# Substitutions in a nanobody against a DUF3572 family protein

The target is a DUF3572 family protein from Rhodospirillales.

Target sequence: MPPKIPKLGREGAETLALHAVSVIVADDELLTQFMSFTGSGADELRTRITDPDFLGAVLDFVLESDITVEKVAQAAGVALETILIARSQLPGMQVDWTP

Starting nanobody, numbered sequentially along the chain: AVQLQASGGGFVQPGGSLRLSCAASGFMFTLRVLGWFRQAPGKEREFVSAIRQVDGTTYYADSVKGRFTISRDNSKNTVYLQMNSLRAEDTATYYCARLYQRGFRPTIRPSDDNVWGQGTQVTVSS

Predicted complex (target, then binder):
């Protein structure tokens, strides 16, 4: 089956990433893991939520774990694959293959 | 438990073809990147090919480009490697793997962070 990848657009992807921020900040363990993963402090979650590059990094963190993906997808009312689609619509996406 | 079950290896003459299969379970298949590595006797395990499940994007090692085709069937949680124009240097144990990735960014370096399946032997002999 060819993948059906509906385009969210930048704005829709940013909205989904903001749902992910809400999930992360509501869970102390996820927040700690996020800060370790990104090297970011908690202040950056307040000041950078309008930065599309930062929102891309948020979704990179989410995609590290099937459990976190499921939690965010449930909170946002979207399919699991929509998390990947949203990431692809935000800047800072790496090339597909990294040595 | 995560499982990757490889099959389809065998003996073939140079110029021949084989098709490997890798059935996956225990994780969200469509969110991940699966692929194949191989290891010949006395050599390090090396990357062969990979496919991103959500959109079907593929990548190939230079040594197999044009001869091997990776594909997937999301309804069967299975990845395939069609190997054509086989050569003696393709002789190796072939391993299916779920590649470690950060976001969309998988790594093609063999790693303990990959999830490895059991190998299937491919032997190409004149």
């Amino acid at each position: 089956m060819p993948p059906k990848i509906p385009k969210l657009g930048r704005e829709g992807a940013e909205t989904l990433a903001l749902h992910a921020v809400s999930v992360i900040v509501a869970d102390d363990e996820l927040l700690t893991q996020f800060m370790s993963f990104t090297g970011s402090g908690a202040d950056e979650l307040r000041t950078r939520i309008t930065d599309p590059d930062f929102l891309g990094a948020v979704l990179d963190f989410v995609l590290e774990s099937d459990i976190t993906v499921e939690k965010v997808a449930q909170a946002a009312g979207v399919a699991l694959e929509t998390i990947l689609i949203a990431r692809s619509q935000l800047p800072g996406m790496q090339v597909d293959w990294t040595p | 438990a995560v499982q990757l079950q490889a099959s389809g290896g065998g003996f073939v003459q140079p110029g021949g073809s084989l098709r490997l299969s890798c059935a996956a379970s225990g994780f969200m298949f469509t969110l991940r990147v699966l692929g194949w590595f191989r290891q010949a006797p006395g050599k390090e395990r090396e990357f062969v090919s990979a496919i991103r499940q959500v959109d079907g994007t593929t990548y190939y090692a230079d040594s197999v480009k044009g001869r091997f085709t990776i594909s997937r069937d999301n309804s069967k949680n299975t990845v395939y490697l069609q190997m054509n124009s086989l050569r003696a240097e393709d002789t190796a144990t072939y391993y299916c793997a779920r590649l470690y990735q950060r976001g969309f960014r998988p790594t093609i370096r063999p790693s303990d962070d990959n999830v490895w399946g059991q190998g299937t032997q491919v032997t190409v002999s004149s």

Every binding outcome here is computed from a predicted structure, and nothing is measured.

## Trial 1: R52N/D55Y

The R52N/D55Y change is predicted to hurt binding badly. Both positions lie in CDR2. In the starting design, R52 only grazes target W97 and D55 has no steady partner. The variant cannot be placed on the target with confidence, and such sparse original contacts do not explain the size of the loss or show which change causes it. The starting design remains the parent, the best design so far and the one on which new changes are made.

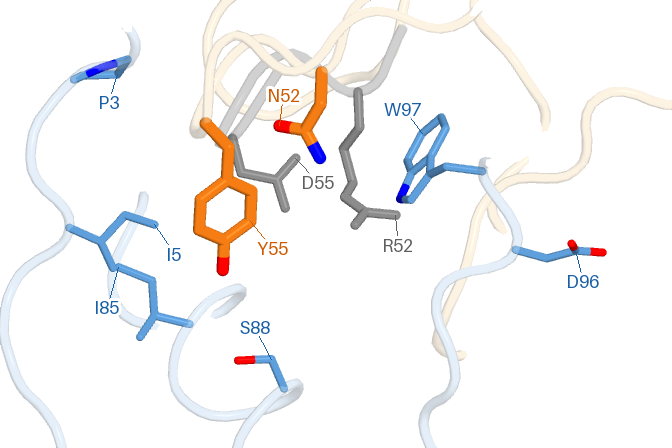
Binder changes R52N/D55Y near target I5, I85, S88, D96 and W97, with old side chains gray, new ones orange and target residues blue. Throughout, dashed lines are the polar contacts of just the one model drawn; the text goes by what most predictions agree on, which may be fewer bonds.

## Trial 2: Y59F/P106L

With Y59F/P106L, the modelled binder is probably looser than the parent. Y59 in CDR2 and P106 in CDR3 both rest against W97, a tryptophan in a loop of the target. The replacements are hydrophobic, yet the variant has no reliable bound arrangement. Disturbed packing around the tryptophan is a possible cause, though this pair cannot tell us which position matters. Neither change is kept.

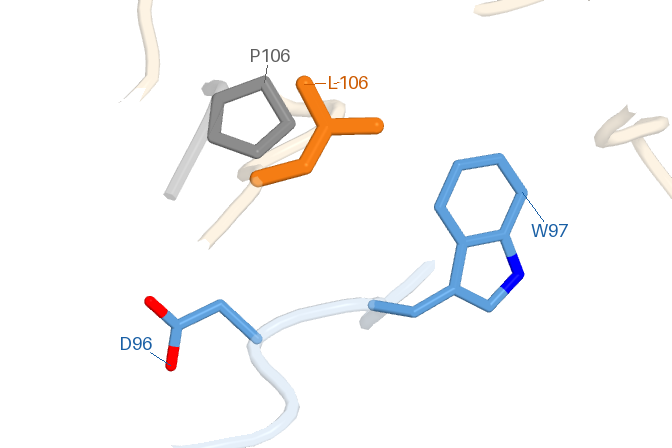
Binder change P106L beside target D96 and W97.

## Trial 3: Q101R

The binder is modified through Q101R, and its predicted affinity falls. Q101, in CDR3, makes only glancing contact with target E64. An arginine near a glutamate might look like an easy salt bridge, but opposite charges also need suitable geometry to pair. No convincing complex emerges, so the contacts leave the loss unexplained. The parent keeps Q101.

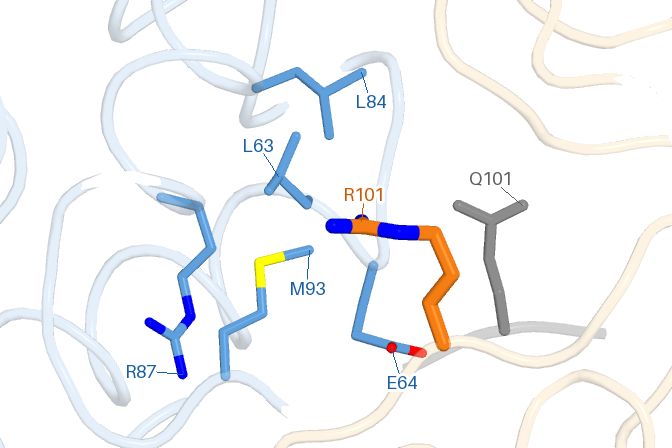
Binder change Q101R with target L63, E64, L84, R87 and M93.

## Trial 4: Y59F

Evaluated alone, Y59F gives a binder predicted to be looser than the parent. The change removes just the hydroxyl from the CDR2 ring that lies against target W97, and the variant's placement becomes uncertain. Y59F is thus enough to cause a loss in this parent, although the hydroxyl has no identified hydrogen bond that would explain why. The separate effect of P106L remains unknown, and the parent is unchanged.

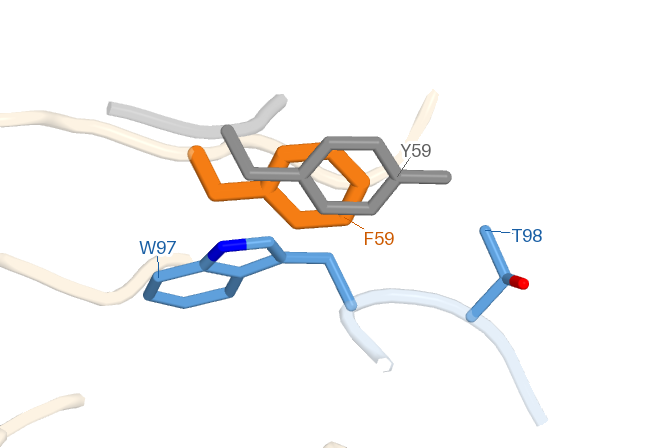
Binder change Y59F beside target W97 and T98.

## Trial 5: M28P

With M28P, predicted binding goes up. In CDR1, M28 lies against target D66, E70 and L80 and makes a backbone hydrogen bond to D66. Proline, which has no backbone NH to donate, loses that bond but still touches D66 and L80.

Elsewhere, binder R98 gains a salt bridge to target D66 and binder Y100 settles against target E64, while binder V54 loses contact with target E81. Proline restricts backbone motion, so it may hold CDR1 in a shape that helps CDR3 reach this acidic patch. The M28P variant becomes the parent.

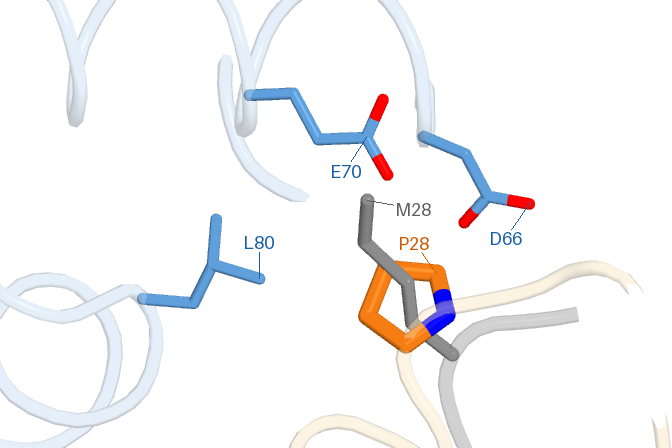
Binder change M28P with target D66, E70 and L80.

## Trial 6: R32Y/R105S

The R32Y/R105S change is expected to hurt binding severely. R32 in CDR1 donates a hydrogen bond to the backbone of target L63 and forms a salt bridge with target D66. R105 in CDR3 hydrogen-bonds to target Q94 and lies along Q94 and V95. The variant gives up two positive charges facing an acidic target, and no dependable binding mode is found. Either change could be responsible, and both are dropped.

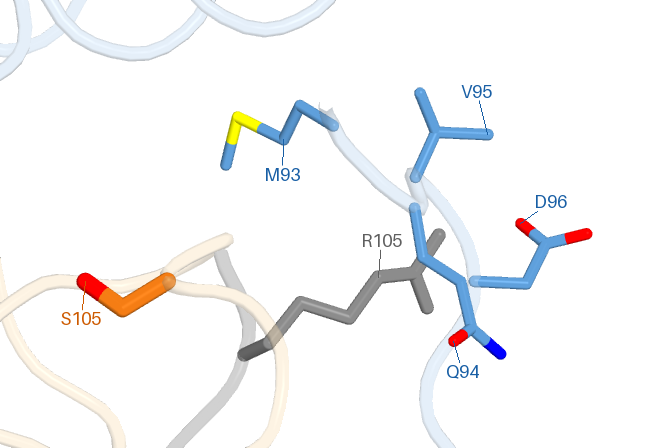
Binder change R105S with target M93, Q94, V95 and D96.

## Trial 7: T30Y

The T30Y variant is probably indistinguishable from the parent in predicted binding. T30, in CDR1, hydrogen-bonds to E81 on a target helix, whereas tyrosine leans against that glutamate without the bond. The larger contact surface may make up for the lost bond, or the bond may contribute little in the first place. The parent keeps T30.

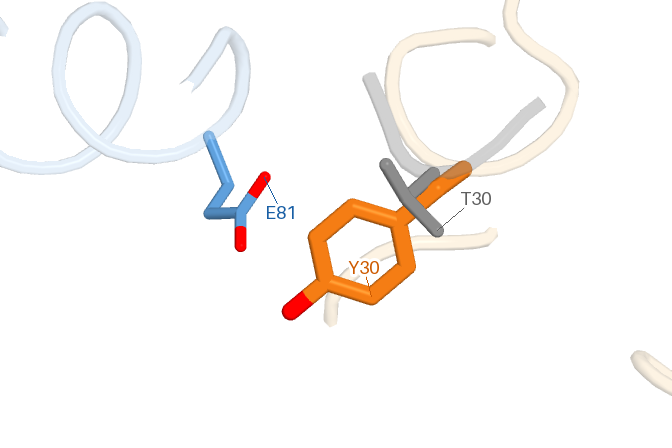
Binder change T30Y beside target E81.

## Trial 8: R32Y

When the binder is modified through R32Y alone, its computed affinity falls sharply. The parent's links from R32 to the target's L63 backbone and D66 side chain give way to a complex that cannot be modelled confidently. Arginine can donate hydrogen bonds in several directions while pairing with a carboxylate, a combination tyrosine presumably cannot replace. This change suffices for a large loss like that in trial 6, which does not prove R105S harmless. R32 stays.

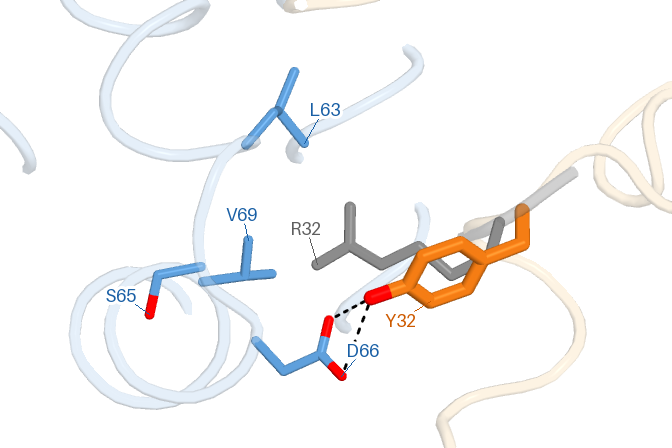
Binder change R32Y with target L63, S65, D66 and V69.

## Trial 9: T30I

Here T30I is evaluated, and the result is predicted to bind about as tightly as the parent. Isoleucine keeps threonine's branched shape but has no hydroxyl, so the hydrogen bond to target E81 becomes simple packing. Binder F104 gains contact with target V95, while binder P28 and Y100 lose target L80 and E64, respectively. Together with T30Y, this suggests that the hydrogen bond is dispensable. With no gain, the change is not carried forward.

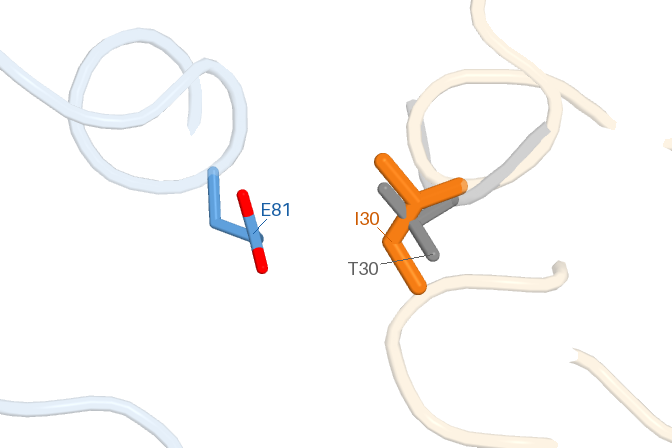
Binder change T30I beside target E81.

## Trial 10: V54L/P106V

With V54L/P106V, modelled binding goes up. In CDR2, V54 touches target L84, and the longer leucine reaches E81 as well. In CDR3, valine preserves the packing of P106 against target W97 and adds backbone-to-backbone hydrogen bonds with target D96 and T98.

Replacing proline frees a backbone NH and may let CDR3 lie alongside the target loop like a neighboring strand. Both changes offer plausible benefits, so neither gets sole credit. They join M28P in the new parent.

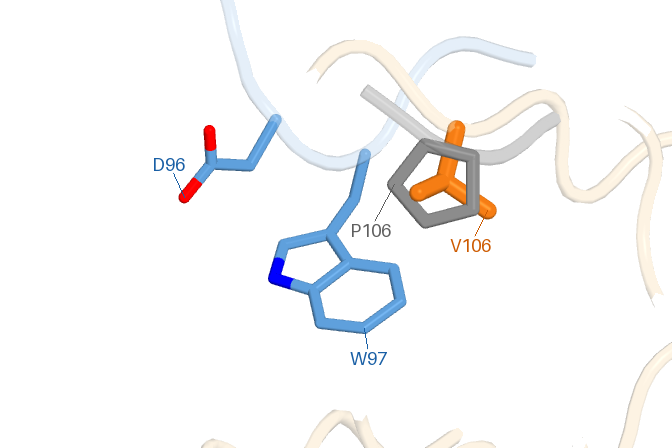
Binder change P106V beside target D96 and W97.

## Trial 11: R52Q

The R52Q change hurts predicted binding. In the current parent, R52 of CDR2 forms a salt bridge with target D96. Glutamine is shorter and uncharged, and it merely brushes target L84. Binder F104 picks up a backbone hydrogen bond with target D96, but this apparently does not compensate for the missing charge pair. The parent retains R52.

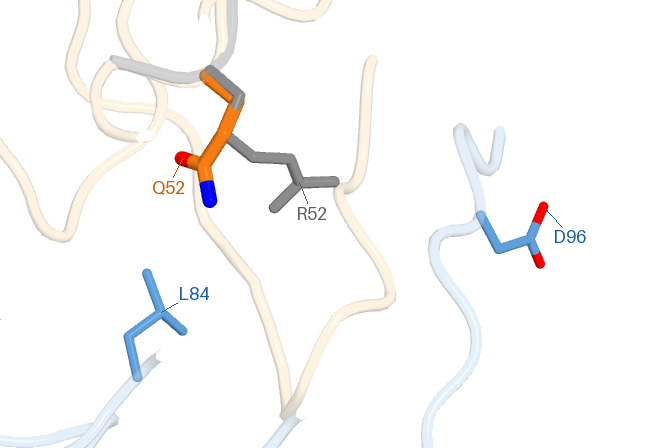
Binder change R52Q with target L84 and D96.

## Trial 12: Y59F

On the current parent, Y59F probably makes no difference to predicted binding. Phenylalanine sits against target W97 just as tyrosine does, suggesting that the ring supplies what is needed here. The same change is unfavorable in trial 4, so its effect depends on the rest of the binder. Perhaps the changes accepted since then make the interface more tolerant. Y59 is retained.

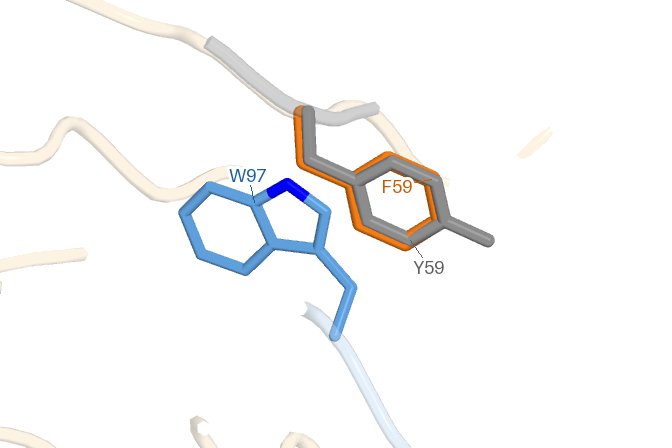
Binder change Y59F beside target W97.

## Trial 13: R32L

The binder is altered by R32L, and its expected affinity falls steeply. A leucine side chain can offer neither the hydrogen bond to the target's L63 backbone nor the salt bridge to target D66, and the variant has no trustworthy docked position. Both an aromatic and an aliphatic replacement now fare poorly, which points to arginine's charge and hydrogen bonding as the useful features of this CDR1 position. The parent stands.

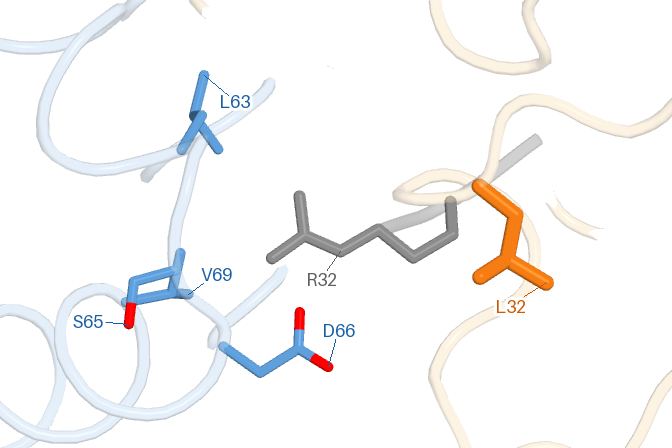
Binder change R32L with target L63, S65, D66 and V69.

## Trial 14: I108D

The change under evaluation is I108D, and it yields a binder predicted to be tighter than the parent. I108, in CDR3, contacts target W97 and P99 and shares a backbone hydrogen bond with target T98. Aspartate keeps the packing but loses that bond.

The surroundings of target W97 also shift, as binder F47 and L99 take over from V33 and A50. Binder F104 gains target D96, and binder P28 loses target L80. The benefit may come from reseating the tryptophan, since the aspartate's own contacts do not explain it. I108D is carried into the new parent.

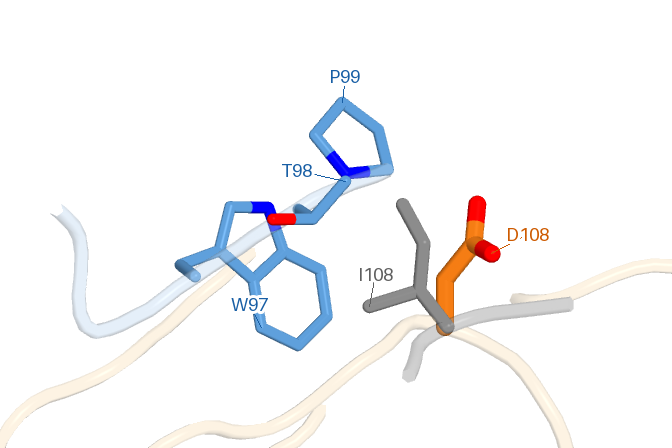
Binder change I108D with target W97, T98 and P99.

## Trial 15: L54V/D55L

With L54V/D55L, computed binding goes down a long way. In CDR2, valine still touches target E81 and L84, as leucine does. D55 only skims target I5, and L55 finds no lasting partner. Farther away, binder R102 loses its salt bridge to target E64, while binder Y100 gains a hydrogen bond to that glutamate and binder A50 regains target W97. The lost charge pair may contribute, but the local contacts explain little and the two changes cannot be separated. Neither is kept.

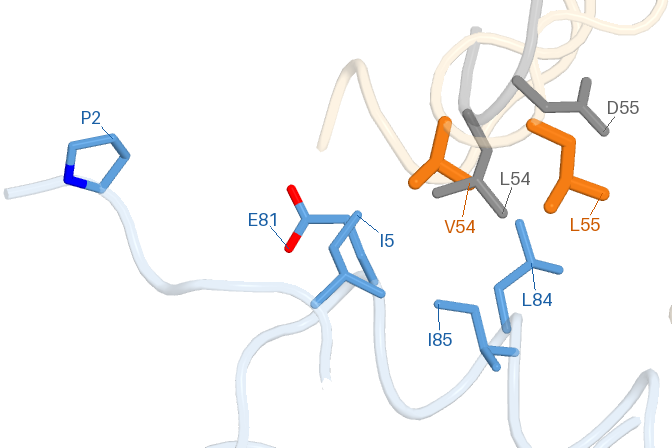
Binder changes L54V/D55L with target P2, I5, E81, L84 and I85.

## Trial 16: G103N/T107L

The G103N/T107L change greatly hurts modelled binding. In CDR3, G103 lightly touches target D60, L63, L84 and R87, and asparagine makes similarly faint contact with D60, R87, G92 and Q94. T107 grazes target W97 and T98, whereas leucine has no consistent contact.

The neighbors suffer too: binder F104 loses its packing against target D96, and binder V106 loses its backbone bond to the same residue. Glycine allows unusual backbone angles, so replacing it may distort the loop, but T107L could also be the cause. The parent is unchanged.

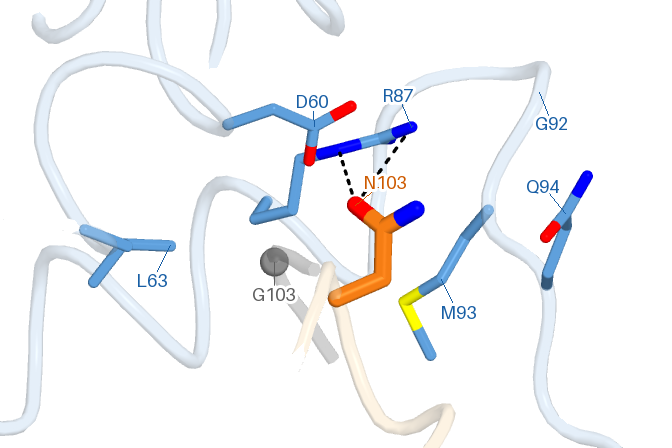
Binder change G103N with target D60, L63, R87, G92, M93 and Q94.

## Trial 17: R102H/D108V

The R102H/D108V variant is predicted to be much looser than the parent. In CDR3, R102 stretches across target F37 and D60 and forms a salt bridge with target E64. The shorter, mostly neutral histidine touches and hydrogen-bonds to D60 but loses F37 and E64.

V108 keeps contact with target W97 and P99 and restores the backbone bond to T98. Binder V33 and A50 again replace F47 and L99 around the tryptophan, much as with I108, while binder F104 loses target D96 and binder R105 gains target Q94. The lost salt bridge and the reversed packing could both contribute. Neither change is kept.

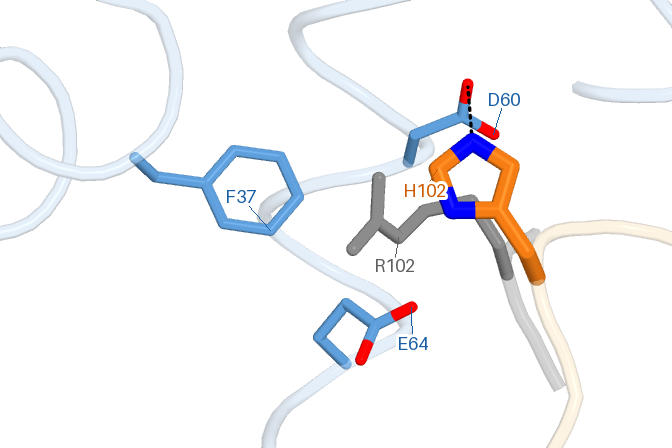
Binder change R102H with target F37, D60 and E64.

## The best design

The best design carries M28P/V54L/P106V/I108D and is predicted to bind far better than the start, with moderate confidence in its modelled interface.

Final sequence: AVQLQASGGGFVQPGGSLRLSCAASGFPFTLRVLGWFRQAPGKEREFVSAIRQLDGTTYYADSVKGRFTISRDNSKNTVYLQMNSLRAEDTATYYCARLYQRGFRVTDRPSDDNVWGQGTQVTVSS

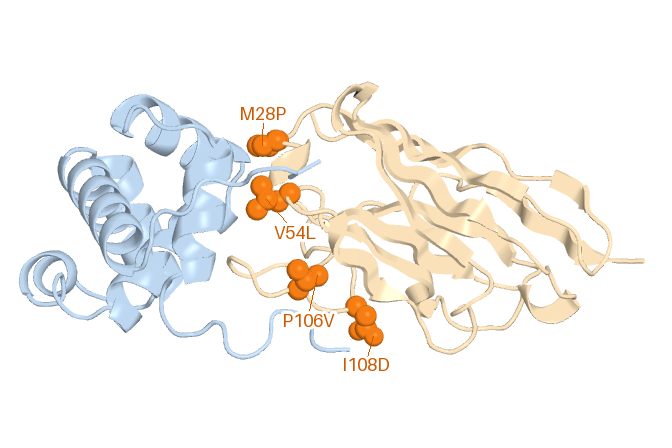
The whole final complex, with the target pale blue, the binder pale orange and side chains that differ from the start as orange spheres.

## What this target wants from a binder

The predictions favor arginines facing the target's acidic residues. The clearest case is binder R32, which engages target D66 and the L63 backbone. Binder R52 pairs with target D96 and outperforms glutamine. Binder R98 and R102 pair with target D66 and E64, respectively, although neither is tested alone.

They also favor hydrophobic packing in two places. Target W97 is surrounded by binder F47, Y59, L99 and V106, with V106 also bonding to the target backbone. Beside them, binder position 108 does better with aspartate than isoleucine. On the target's helices, L84 meets binder L31, L54 and F104, and the evidence supports L54 and V106 as a pair. In CDR1, proline is preferred to methionine at position 28, while position 30 accepts threonine, tyrosine or isoleucine.

The predictions argue against replacing binder R32 or R52, and against assuming that any added arginine helps, as Q101R shows. Tyrosine is the safer ring at binder position 59, since phenylalanine is tolerated in only one of the parents tried. Binder D55, G103 and T107 are also best left alone: they make little direct contact, yet each is altered in a pair of changes that greatly weakens predicted binding.